# Substitutions in a nanobody against a bacterial diphosphokinase

The starting design is a 118-residue nanobody (VHH) modelled against bacterial 2-amino-4-hydroxy-6-hydroxymethyldihydropteridine diphosphokinase. It sits across a helix, the strand that follows it, and the target's C-terminal loop. All structures and outcomes are computed, not measured, with each effect derived by comparing predicted interfaces.

Target: MPEALIALGSNVGDRLAFLRKAVGVLAEIVCVRALSAIYETAPMYVTDQPPYLNAAIRIDTNLSPMALLTKLKEIERLVGRHDGRRYGPREIDLDLVGYGALAYRYSDAKKLWLQVPHPRTPERRFVLEPLADIAPEYVLPGLDRVDRLLRQTEGDAETVRRIDDALFPI

Starting design: QVQLQESGGGLVQPGGSLRLSCAASGFLSDNSFLSWVRQAPGEGREWVSSILVGNDGTYYADSVKGRFTIARDNVKNTLYLLMDSLKSDDTAVYYCARIPLGTEPESWGQGTQVTVSS

Numbering is sequential along each chain and follows no antibody scheme. In the binder, Asn31 and Tyr59 hydrogen-bond to the target backbone, Leu52 and Asn55 lie along the strand, and Leu101 spans helix and strand. Binder Phe33, Trp47, Tyr59 and Ile99 gather around the target's tail, Phe168 to Ile170. Target Arg162 forms a salt bridge with binder Asp62 but also lies near the like charge of binder Lys65.

Each trial is compared with the reference, the best design up to that point.

## Leu101 to Glu

Binder Leu101, in CDR3, rests against target Val23, Ala27, Val32 and Leu35. Substituting Glu is a predicted regression from the reference. The variant cannot be placed reliably, but a carboxylate would probably shed water on this nonpolar patch without finding a partner.

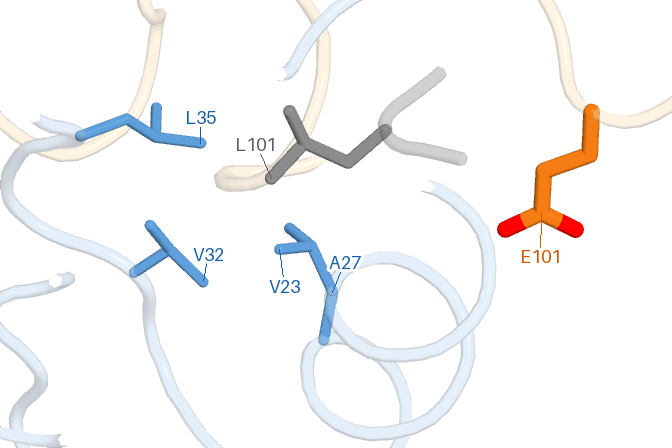
Leu101 to Glu, overlaid on the reference pose, with the old side chain gray, the new one orange, and target Val23, Ala27, Val32 and Leu35 blue. The close-ups each come from a single predicted structure, whose polar contacts are dashed; the discussion ignores those that don't recur across predictions.

## Asn55 to Glu

Binder Asn55, in CDR2, lies against target Arg33. The change to Glu is predicted to hurt binding. No dependable pose emerges, so nothing supports a salt bridge to the arginine; the longer side chain may simply fit less well.

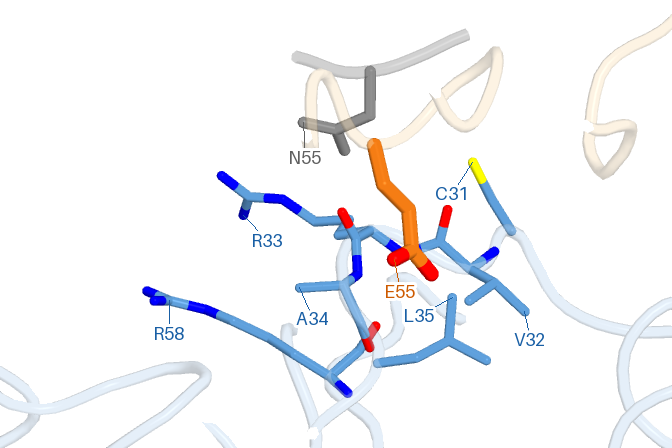
Asn55 to Glu, overlaid on the reference pose, with target Cys31 to Leu35 and Arg58.

## Asn31 to Ala

Binder Asn31, in CDR1, hydrogen-bonds to the backbone of target Ala27, Val30 and Val32, and nestles against Ala27 and Val32. Consider Ala here, which tends to worsen modelled binding. The pose is uncertain, plausibly because a methyl group cannot replace the amide's hydrogen bonds.

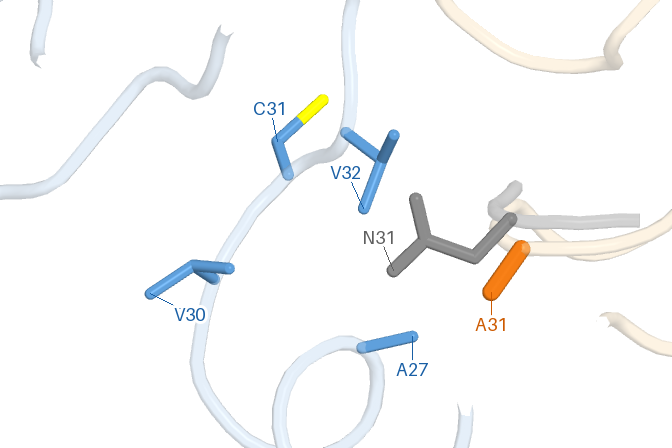
Asn31 to Ala, overlaid on the reference pose, with target Ala27 and Val30 to Val32.

## Leu52 to Met

Binder Leu52, in CDR2, contacts target Val32 and Arg33. Against the reference, the Met variant is predicted to bind more weakly. Its placement is unresolved, but the result suggests that leucine's branched shape matters as well as its hydrophobicity.

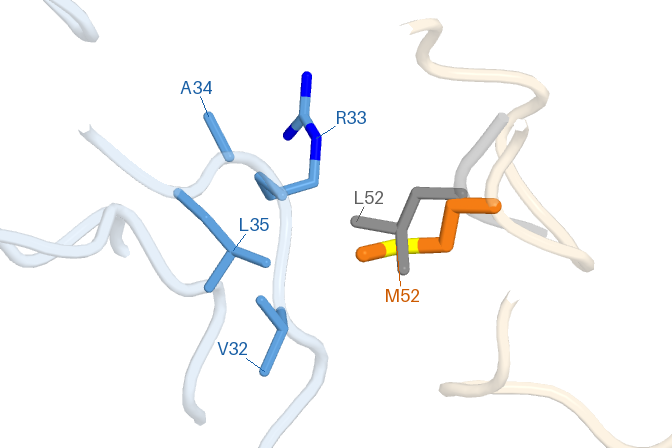
Leu52 to Met, with target Val32 to Leu35.

## Asp30 to Arg

Binder Asp30, in CDR1, has no consistent contact with the target. Arg is predicted to make the nanobody a tighter binder, and this variant replaces the starting design as the reference. Arg30 leans on target Cys31, so its longer reach is a likely contributor; no salt bridge appears.

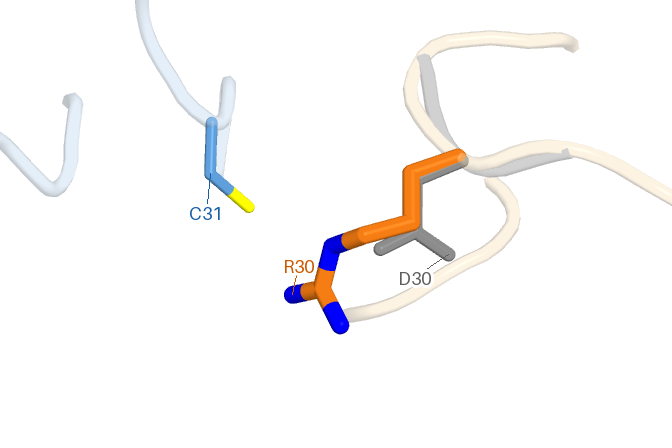
Asp30 to Arg, with target Cys31.

## Asn31 to Phe

Binder Asn31 still holds the backbone of target Ala27, Val30 and Val32. With Phe in its place, binding is expected to decrease sharply. No pose is well supported. The ring cannot make the amide's hydrogen bonds and may also crowd the site.

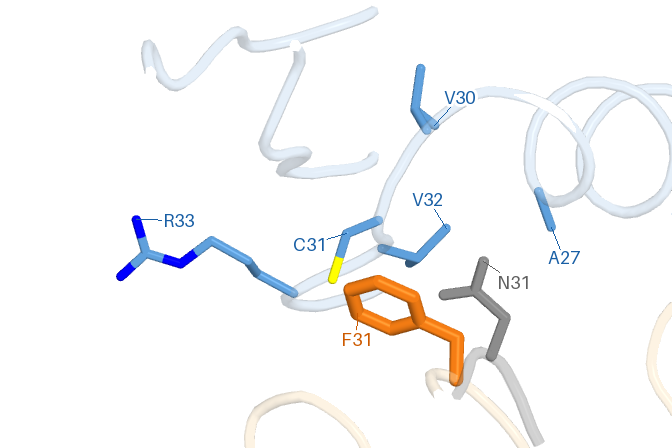
Asn31 to Phe, overlaid on the reference pose, with target Ala27 and Val30 to Arg33.

## Asn31 to His

The same binder asparagine, bonded where the target's helix leads into the strand, becomes His. This is a large predicted regression from the reference, again without a reliable pose. Histidine can form hydrogen bonds, so the results with Ala, Phe and His together suggest a need for asparagine's particular size and geometry.

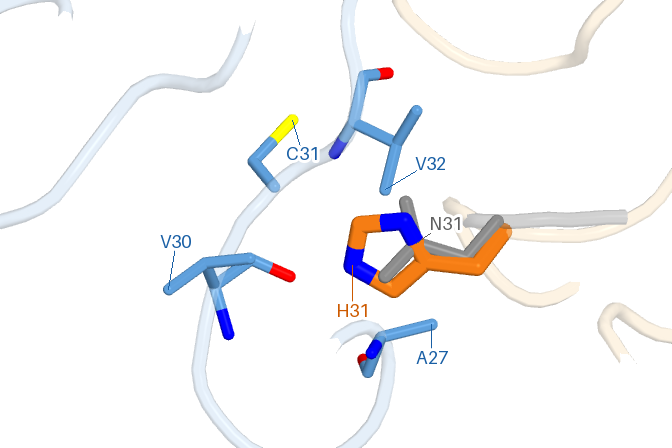
Asn31 to His, overlaid on the reference pose, with target Ala27 and Val30 to Val32.

## Asn55 to Trp

Binder Asn55, beside target Arg33, is replaced by Trp. The change greatly hurts predicted binding and leaves the pose in doubt. An indole may be too bulky this close to the strand.

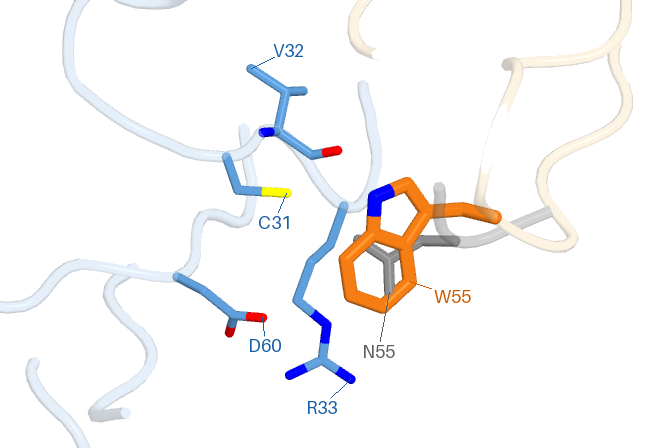
Asn55 to Trp, with target Cys31 to Arg33 and Asp60.

## Gly57 to Leu

Binder Gly57, in CDR2, makes no lasting target contact. Consider Leu, which tends to improve modelled binding and is carried forward. Leu57 meets target Ala34, probably adding useful nonpolar contact. Elsewhere, binder Pro105 reaches target Pro169, binder Leu52 and Asn55 ease off target Arg33, and binder Asp62 is no longer near the like charge of target Asp164.

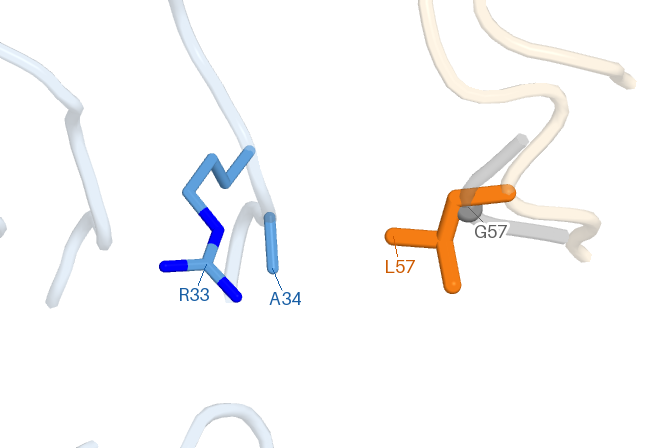
Gly57 to Leu, with target Arg33 and Ala34.

## Ser50 to Asp

Binder Ser50, in CDR2, sits against target Phe168. Compared with the reference, predicted binding of the Asp variant is far weaker. Its contacts cannot be assigned, but burying a negative charge among the aromatic rings here is probably costly.

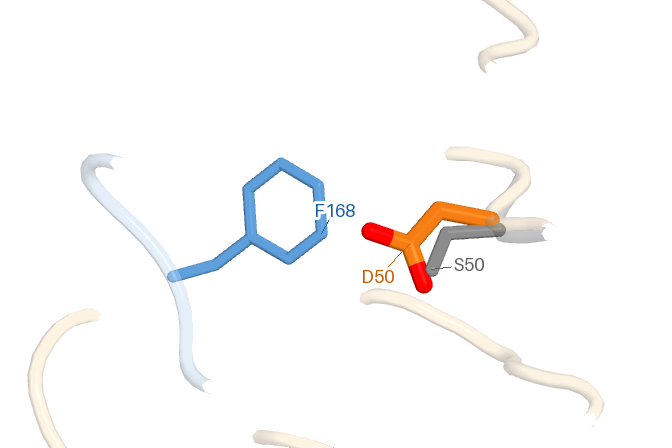
Ser50 to Asp, overlaid on the reference pose, with target Phe168.

## Asn55 to Thr

In the current reference, binder Asn55 hydrogen-bonds to the backbone of target Arg33. Thr is predicted to make the nanobody a much looser binder. Thr55 only grazes target Val32 and Arg33, the hydrogen bond is gone, and binder Pro105 leaves target Pro169. Since Glu and Trp also fare worse, the position seems to suit asparagine's length and amide group.

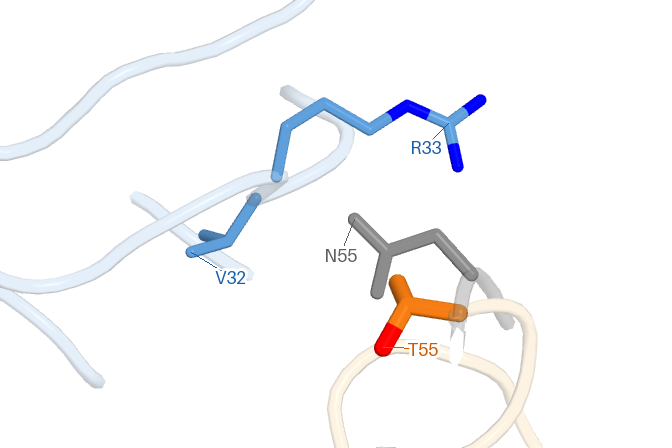
Asn55 to Thr, with target Val32 and Arg33.

## Glu104 to Gly

Binder Glu104, in CDR3, just brushes target Pro169. Once Gly replaces it, binding is expected to decrease relative to the reference. The marginal contact persists, while binder Leu101 gains target Phe168 and binder Pro105 loses target Pro169. These contacts do not clearly explain the result; glycine may leave the loop too flexible.

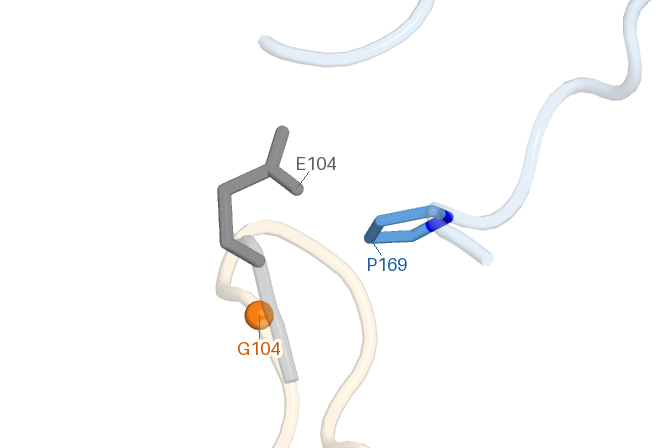
Glu104 to Gly, with target Pro169.

## Gly102 to Val

Binder Gly102, in CDR3, makes only glancing contact with target Arg20 and Gly24. Val is a predicted improvement on the reference and is kept. Val102 settles against target Ala27 and Glu28, likely covering helix surface that glycine cannot reach. Binder Leu101 trades target Val23 for Phe168. The gain comes despite binder Pro105 losing target Pro169, and binder Asp62 and Lys65 nearing like charges on target Asp164 and Arg162, respectively.

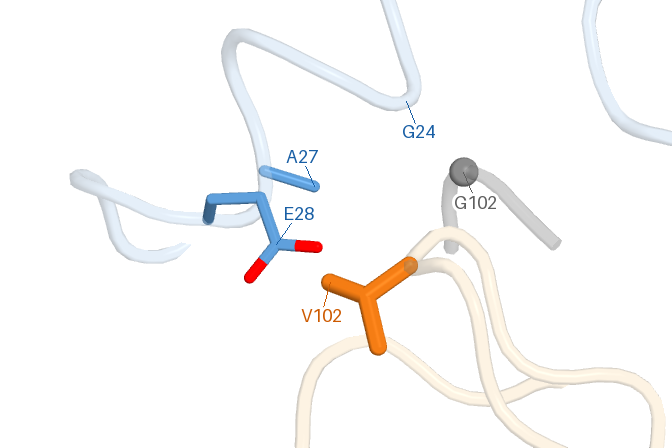
Gly102 to Val, with the earlier binder overlaid on the new pose beside target Gly24, Ala27 and Glu28.

## Leu52 to Phe

Binder Leu52 touches target Val32 and Arg33 in this reference. The change to Phe severely hurts predicted binding. The pose shifts: Phe52 lies on target Ala34 and Leu35, binder Asn55 moves to the same pair, and binder Phe33 reaches target Ile170. Binder Asn31 loses its hydrogen bonds to target Ala27 and Val30. As with Met, leucine's fit seems hard to replace, and the ring apparently displaces the binder along the strand.

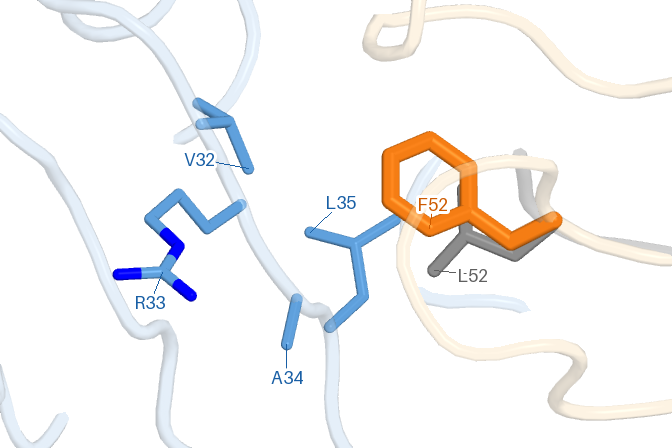
Leu52 to Phe, with the earlier binder overlaid on the new pose beside target Val32 to Leu35.

## Ile99 to Phe

Binder Ile99, in CDR3, rests on target Pro169. Consider Phe, which tends to improve computed binding and is retained. Phe99 keeps the same partner, and an aromatic face may suit the proline ring better. Binder Leu101 also gains target Val23 and Leu35 while releasing Ala27, and binder Asp62 parts from target Asp164; either shift could contribute.

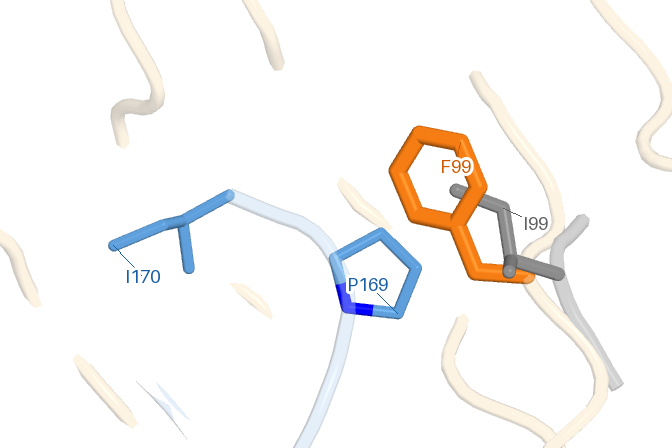
Ile99 to Phe, with target Pro169 and Ile170.

## The resulting design

The best design overall combines Asp30 to Arg, Gly57 to Leu, Ile99 to Phe and Gly102 to Val. It is predicted to bind far better than the starting design, and its interface is modelled with confidence.

Final design: QVQLQESGGGLVQPGGSLRLSCAASGFLSRNSFLSWVRQAPGEGREWVSSILVGNDLTYYADSVKGRFTIARDNVKNTLYLLMDSLKSDDTAVYYCARFPLVTEPESWGQGTQVTVSS

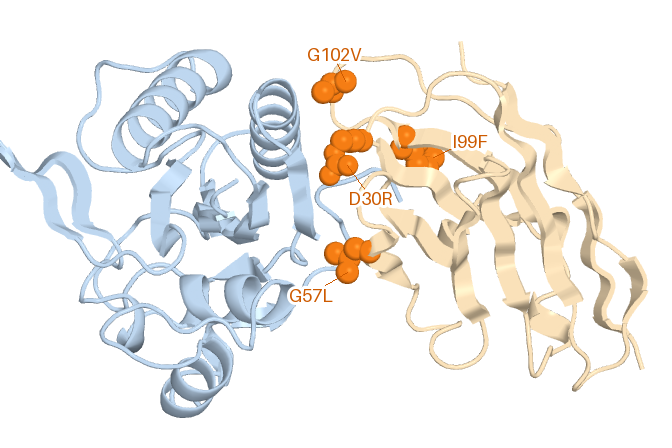
The whole final complex, with the target pale blue, the binder pale orange and the substituted side chains as orange spheres.

## What the predictions favor

The predictions favor a binder that hydrogen-bonds to the target backbone in and just before the strand, through Asn31, Asn55 and Tyr59, with Leu52 fitted alongside. At the target's tail, they favor binder Phe33, Trp47, Tyr59 and a small, neutral Ser50 around target Phe168, and an aromatic ring at binder position 99 against target Pro169.

Binder positions with little initial contact can benefit from larger side chains: Arg30 on target Cys31, Leu57 on target Ala34, and Val102 on the target helix. Within the binder, the predictions disfavor replacing Asn31 or Asn55, exchanging Leu52 for Met or Phe, putting acidic residues at the nonpolar contacts of positions 50 and 101, and introducing glycine at position 104.